# Substitutions in a nanobody against an Enterococcus FeS cluster biogenesis protein

The target was an FeS cluster biogenesis domain-containing protein from Enterococcus, possibly a single domain of it. The site spanned strands, adjoining loops and a short helix, mixing hydrophobic patches with polar groups.

Target sequence: MELSISSEAQAVIQAKLKTGDRLLLDNEDGHGPFVDHAVSCQLNSGFRLLLVSEAIDAELLADYSIQLPTEIGPVFVKPSGTFLLDAVNCLMIEPSYKRLQLKSDGGILSPNIPIIRKEREDIG

Starting nanobody: EVQLVESGGGLVQAGGSLRLSCAASGSLSGVSWEGWYRQAPGKQRVVVASITSDGLIFYSNSVKGRFTISRDNAKNTVYLQMNSLKPEDTAVYYCWLMKSTFKNYWGQGTQVTVSS

Backbone model:
Amino acid sequence: MELSISSEAQAVIQAKLKTGDRLLLDNEDGHGPFVDHAVSCQLNSGFRLLLVSEAIDAELLADYSIQLPTEIGPVFVKPSGTFLLDAVNCLMIEPSYKRLQLKSDGGILSPNIPIIRKEREDIG
Amino acid sequence: EVQLVESGGGLVQAGGSLRLSCAASGSLSGVSWEGWYRQAPGKQRVVVASITSDGLIFYSNSVKGRFTISRDNAKNTVYLQMNSLKPEDTAVYYCWLMKSTFKNYWGQGTQVTVSS
């Protein structure tokens, strides 16, 4: 299983990164430390890219046990998220609205991937 | 804890080569990632090259074909061979190590300056 990141997507993500951030390609399956309890019952089917501050305790990331090397460093995924991926996947910027998308040979896996920072104060 | 010591930086003319070394010491169990980041003046620290404990290697697009990362397990040392250097490669280069517990360790940095 491979993940690549287009040059344009790299620039967008790197502009938001801070030193020591852990990058998570997070499937929103209702499990783990970053479940958004404030979202009303609106289903968000797909992935978020979480930029997790080094200040957040690493034990909270234990569920993200799958690691994928990429052009901007390691990206971590929950085992449940791997079932939503294909063998070869790419993060890219779609040209119309300049949104981060996840694609594969099978088409668009997630048409809009929000990039979200998680700081220590976001964890209770 | 882990200590990382970089060496091999310096001043070089464009088109030249340098070899960086990063010696790791201390508690080295559970290492999952090692590599090199760089930080140009006024810029964020960005990845250059990385190697997993399983030997998978990755390069940023800006250095592919010019830089080579390697590891000597007997010496706990990671190398970065930098060829065909450009002024754009001028930066402080940091050795980096991540454990499977997601803990990051950084070296103090070594300056690389490429003159035109």

All structures and outcomes here came from computation, so effects on binding are presumably reasonable predictions, not measurements. Numbering runs sequentially along each chain, without an antibody scheme. Substitutions always refer to the binder, and each variant was compared with the parent sequence, the best design up to then.

Initially, binder W33 in CDR1 lay against target Q67, P69 and P74, and F58 in CDR2 covered target P69, T70 and E71. In CDR3, F102 met target A58, L61 and F76, while N104 hydrogen-bonded to target E54 and the G20 backbone.

## Step 1: S to E at position 32, W to Y at 33, T to I at 101

This variant was far inferior by the score. Tyrosine replaced a larger ring that had hydrogen-bonded to target Q67, while glutamate added charge beside it. No reliable binding pose emerged, leaving the cause unresolved.

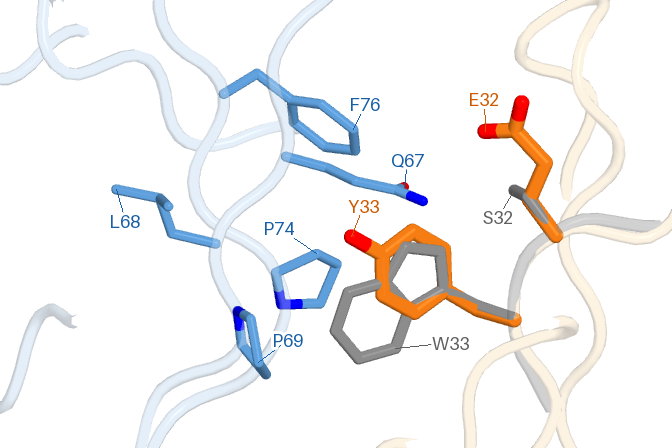
W to Y at 33 and S to E at 32, overlaid on the earlier pose near target Q67, P69 and P74, with old side chains gray, new ones orange and target residues blue. In every panel, a dashed line is a polar contact in that particular model; some don't hold up in repeat predictions, and the text doesn't count them.

## Step 2: S to P at position 32, W to M at 33

The score rated this pair far inferior, and the complex could not be modelled confidently. Methionine lacks tryptophan's hydrogen-bond donor for target Q67, and proline restricts the backbone, so either might have disturbed CDR1.

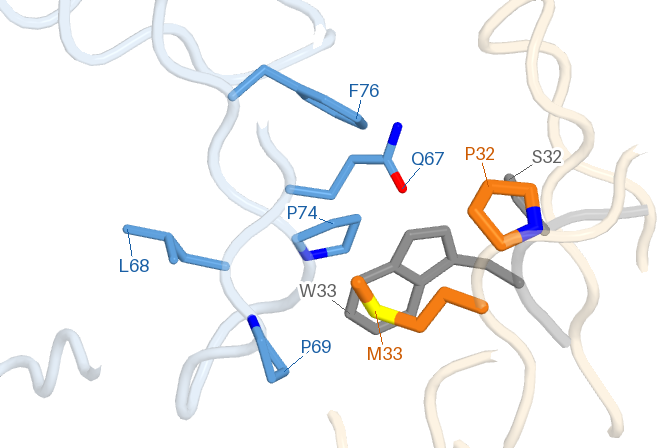
W to M at 33 and S to P at 32, near target Q67, P69 and P74.

## Step 3: F to Y at position 58, T to I at 101, F to I at 102

By the score, the result was inferior. Binder F102 had rested on target L61 and F76, with its backbone hydrogen-bonded to target R22. Isoleucine branches close to the backbone and may have fitted poorly, but the uncertain pose could not confirm this.

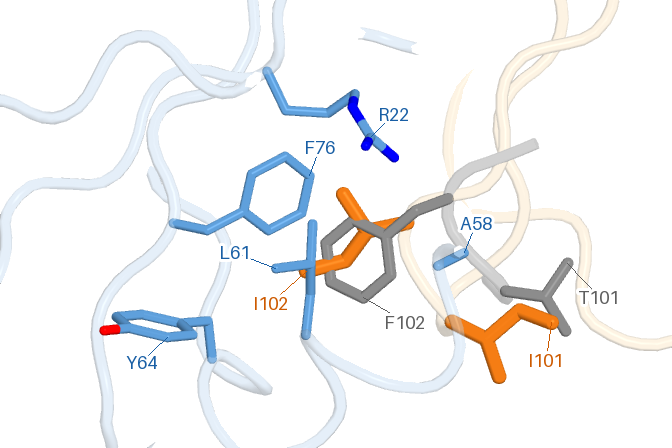
F to I at 102 and T to I at 101, near target R22, L61 and F76.

## Step 4: F to S at position 58, T to Y at 101, F to W at 102

These substitutions also proved inferior by the score. They removed the ring covering target P69 and enlarged two CDR3 residues near target A58. No dependable pose was found, and their effects could not be separated.

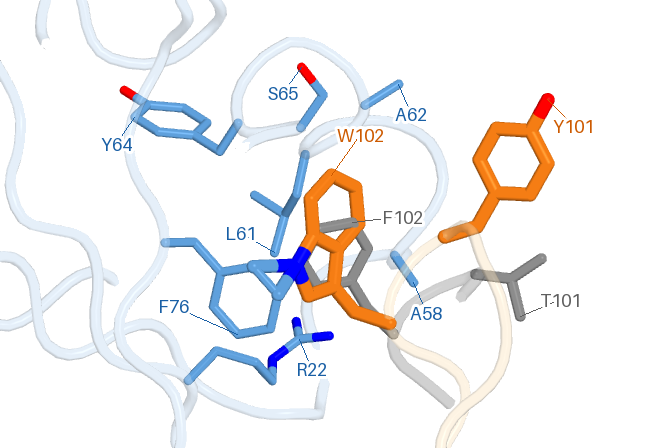
F to W at 102 and T to Y at 101, near target A58, L61 and F76.

## Step 5: F to Y at position 58, N to Q at 104

The score was essentially unchanged, and the parent sequence stayed. Binder Y58 retained target P69 but lost T70 and E71. Q104 kept the hydrogen bond to the target's G20 backbone but not to E54, suggesting that the lost contacts were dispensable here.

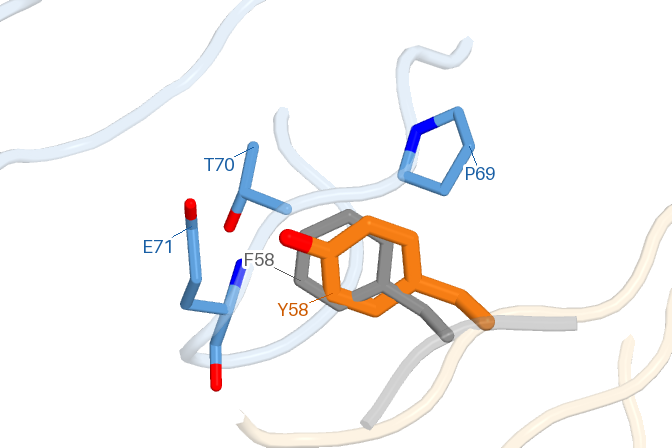
F to Y at 58, beside target P69, T70 and E71.

## Step 6: W to T at position 33, T to M at 101

This pair came out inferior by the score, with no trustworthy pose. Threonine offered much less hydrophobic surface to target P69 and P74, although methionine, replacing a residue that only grazed target A58, may have contributed.

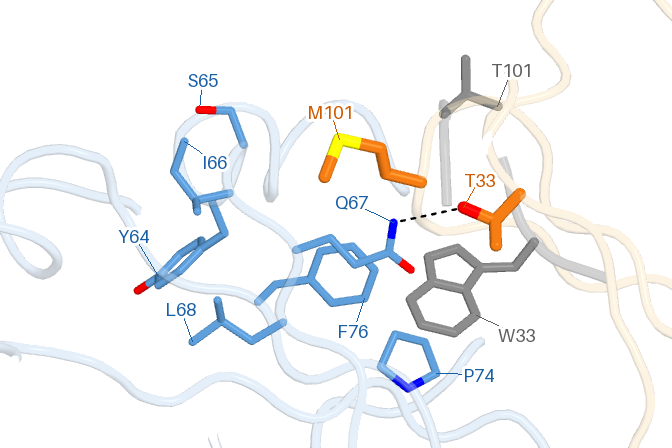
W to T at 33 and T to M at 101, with target Y64, Q67, P74 and F76.

## Step 7: S to T at position 32, F to L at 58

The variant scored level with the parent sequence and was not kept. Binder T32 brushed target Q67, as serine had. L58 held target P69 and T70 but lost E71, while binder L56 and M98 gained contacts with target P69 and P74. Position 58 apparently did not need a ring.

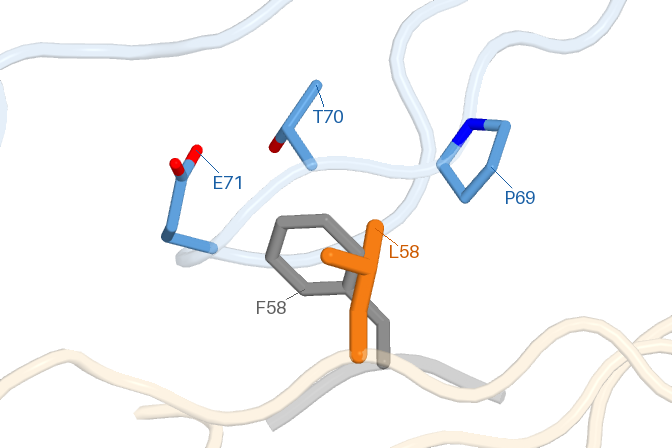
F to L at 58, beside target P69, T70 and E71.

## Step 8: V to I at position 31, W to I at 33, F to L at 102

This combination was far superior by the score and became the parent sequence. Position 31 made no steady contact before or after. Binder I33 touched only target P74, and neighbouring S32 took over hydrogen bonding to target Q67. L102 kept its backbone hydrogen bond to target R22 and nestled against R22, L61 and F76, leaving A58.

The pose shifted, bringing binder Y37 onto target T19 and separating V47, F58 and W96 from target I72, P69 and P74, respectively. Smaller hydrophobic side chains may have let the nanobody settle better, though this step isolated none of them.

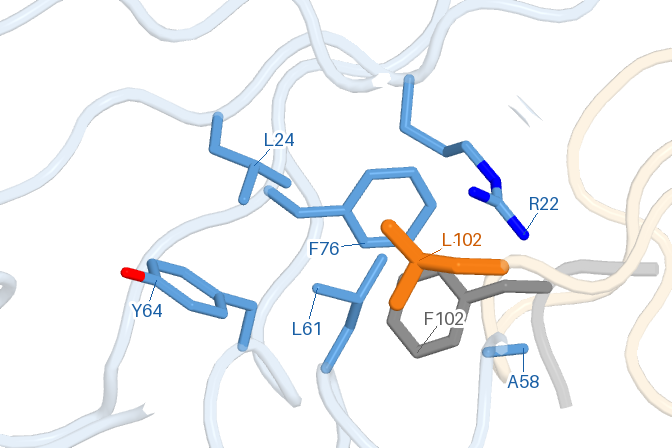
F to L at 102, among target R22, L61 and F76.

## Step 9: F to T at position 58

Threonine was superior by the score and was carried forward. In the parent sequence, binder F58 had come to rest on target Q14, whereas T58 met target T70. The pose moved again: binder V47 regained target I72, I33 reached Q67, and the S32 backbone hydrogen-bonded to Q67. Some contacts with target T19 and P74 were lost. Removing the ring plausibly let this side of the binder sit closer.

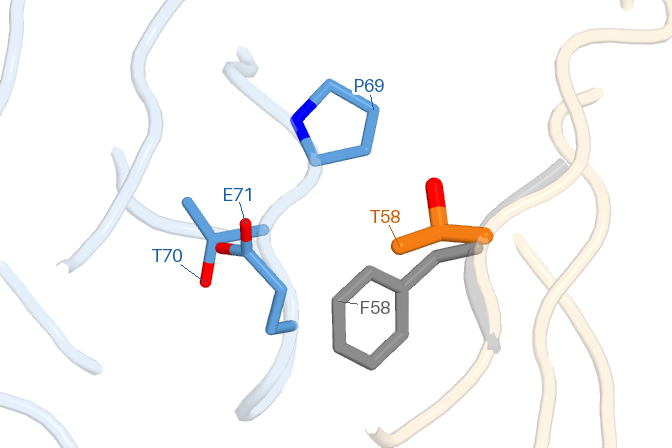
F to T at 58 beside target P69, T70 and E71, with the old binder overlaid on the new pose.

## Step 10: S to K at position 32, T to S at 58, Y to N at 59

The score marked this variant as far inferior, and its placement was uncertain. Long, charged lysine replaced a serine hydrogen-bonded to target Q67. CDR2 also lost a methyl group near target T70 and a ring skimming target E71. Any of these could have mattered.

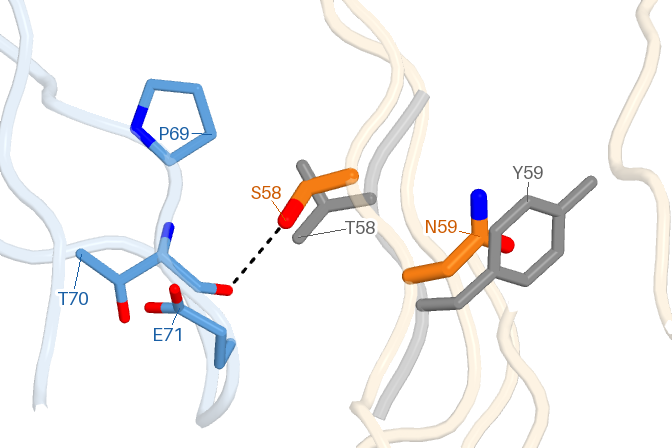
T to S at 58 and Y to N at 59, near target P69, T70 and E71.

## Step 11: T to N at position 52, T to P at 101

Together these were superior by the score, giving a new parent sequence. Position 52 in CDR2 exchanged contact with target P69 for a hydrogen bond to Q67, a natural pairing of amides. Binder P101 lay against target E59 and A62, where threonine had only grazed A58, and may have stiffened CDR3. Binder K103 gained target A58, while N61 and M98 lost target S7 and R22. The two substitutions' shares remained unknown.

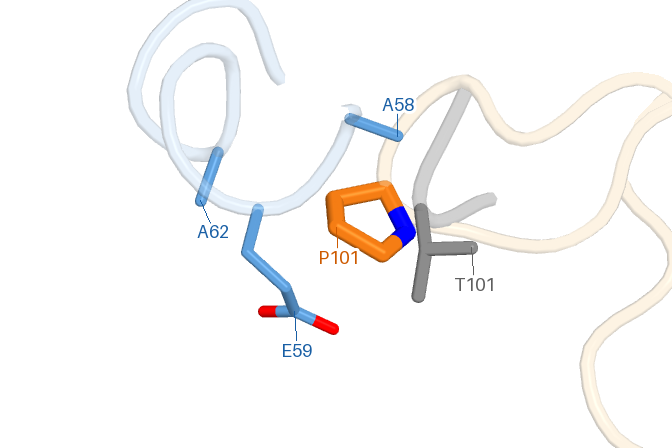
T to P at 101, beside target A58, E59 and A62.

## Step 12: W to E at position 96, L to T at 102

A far inferior score followed, without a credible pose. Binder W96 had covered target P74, and L102 had met target L61 and F76. Placing charged and polar groups against these hydrophobic surfaces was probably costly.

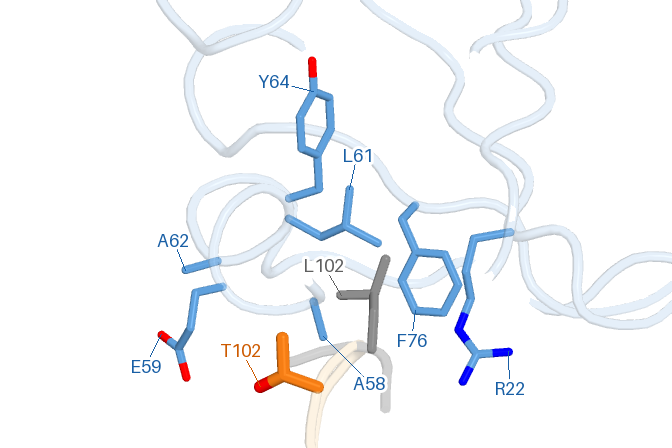
L to T at 102, near target R22, L61 and F76.

## Step 13: I to V at position 33

The score hardly moved, so isoleucine stayed. It had lain against target Q67, P69 and P74, whereas the shorter valine only skimmed Q67 and P74. Binder N52 also lost its hydrogen bond to target Q67. Evidently the prediction tolerated a looser fit here.

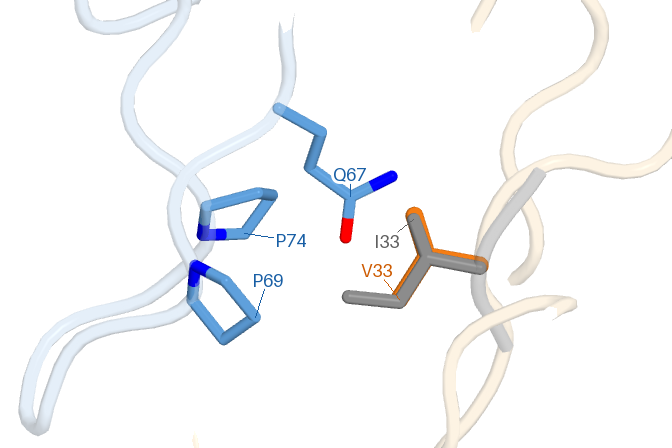
I to V at 33, beside target Q67, P69 and P74.

## Step 14: L to I at position 102, N to G at 104

This pair was far inferior by the score and yielded no reliable pose. Isoleucine moved the branch point of the side chain facing target L61 and F76. Glycine removed the amide that reached target G20 and E54, and may have loosened CDR3. Neither was tested alone.

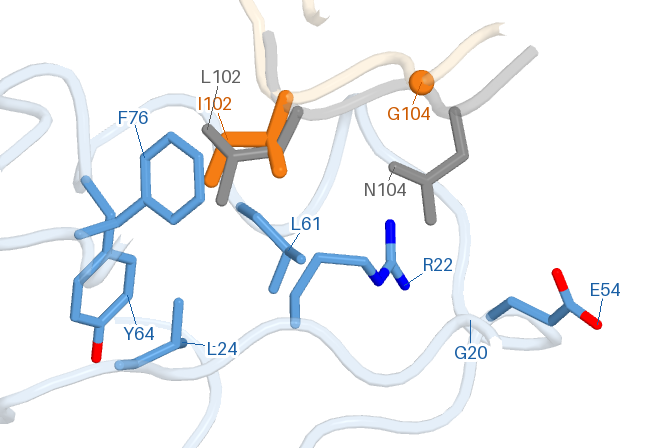
L to I at 102 and N to G at 104, near target G20, R22, E54 and F76.

## Step 15: S to E at position 32, N to T at 52, M to F at 98

By the score, this set was far inferior. It altered both binder residues hydrogen-bonded to target Q67 and put a rigid ring where flexible methionine had met target F76. Crowding was possible, but no convincing pose was available to show it.

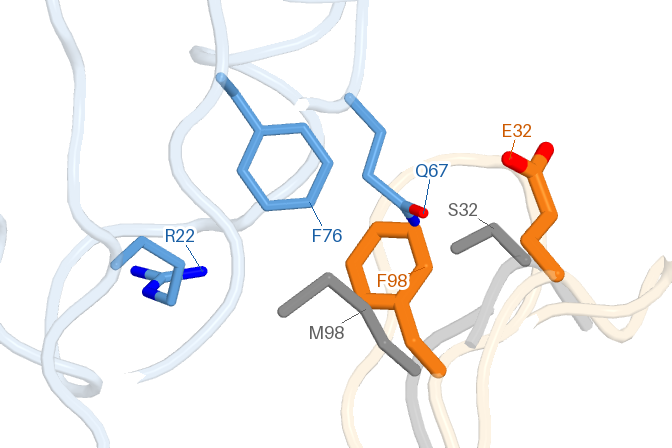
M to F at 98 and S to E at 32, overlaid on the earlier pose near target R22, Q67 and F76.

## Step 16: L to F at position 102

Restoring phenylalanine was far inferior by the score. The ring touched target R22, L61, F76 and additionally A58, but the backbone hydrogen bond to R22 disappeared. Binder S32 also lost its backbone hydrogen bond to target Q67, and R45 left target T19, despite new contacts elsewhere. This single substitution showed that leucine suited this parent sequence better, perhaps because the ring displaced the binder.

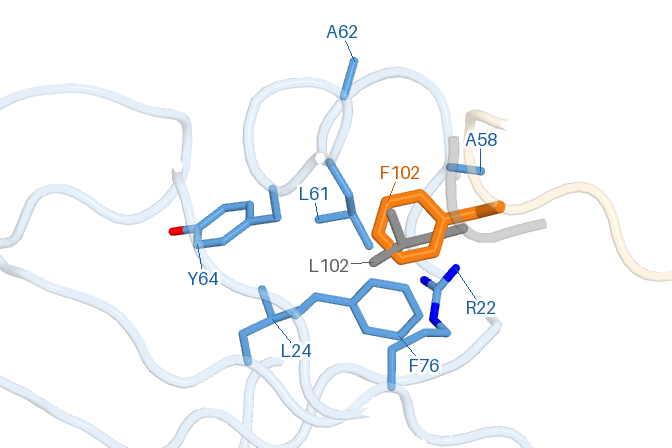
L to F at 102, among target R22, A58, L61 and F76.

## Step 17: N to Y at position 52, L to W at 102

The variant was far inferior by the score. Binder Y52 traded the hydrogen bond to target Q67 for packing against Q67, P69 and P74. W102 kept the R22 hydrogen bond and added others to the target's L61 and Y64 backbone. However, binder S32 lost its backbone hydrogen bond to target Q67, and T58 and K103 left target T70 and A58. The larger rings may have gained local contacts at the expense of overall fit.

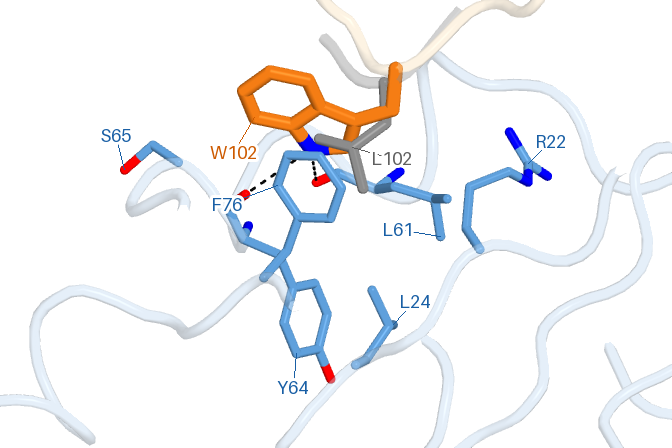
L to W at 102, among target R22, L61, Y64 and F76.

## The resulting design and what the target wants

The best design came from step 11 and combined the substitutions of steps 8, 9 and 11. It was far superior to the start by the score, with a confidently predicted interface.

Final nanobody: EVQLVESGGGLVQAGGSLRLSCAASGSLSGISIEGWYRQAPGKQRVVVASINSDGLITYSNSVKGRFTISRDNAKNTVYLQMNSLKPEDTAVYYCWLMKSPLKNYWGQGTQVTVSS

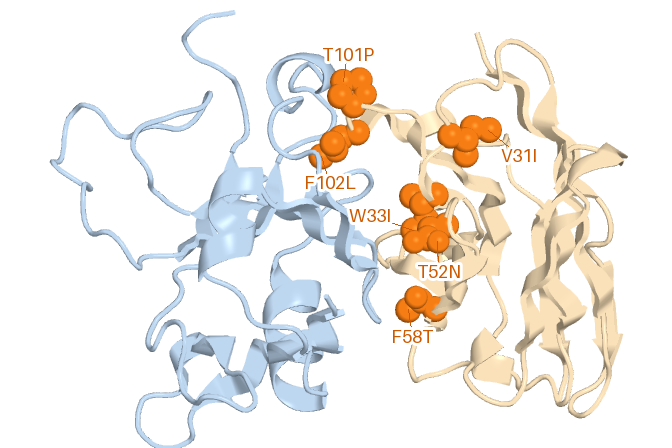
The final complex, with the target pale blue, the binder pale orange and side chains differing from the start as orange spheres.

The predictions favored moderate size at the key contacts. The clearest preferences were leucine at binder position 102, against target R22, L61 and F76, and threonine at 58, against target T70. Position 33 accepted isoleucine or valine near target P74, and binder W96 and M98 completed the hydrophobic cover of target P74 and F76.

Around this core, the favored design used small polar residues: binder S32 and N52 hydrogen-bonded to target Q67, and N104 to target G20 and E54. Binder P101 met the target's helix, and framework Q44 and W106 hydrogen-bonded to target T19 and E54. These residues were not individually shown to be necessary.

The predictions argued against a ring at 102 in the final setting. More tentatively, since these changes came in combinations, they disfavored isoleucine or threonine at 102, charge at 32 or 96, proline at 32 and glycine at 104. Extra contacts alone did not improve predicted binding when the overall fit suffered.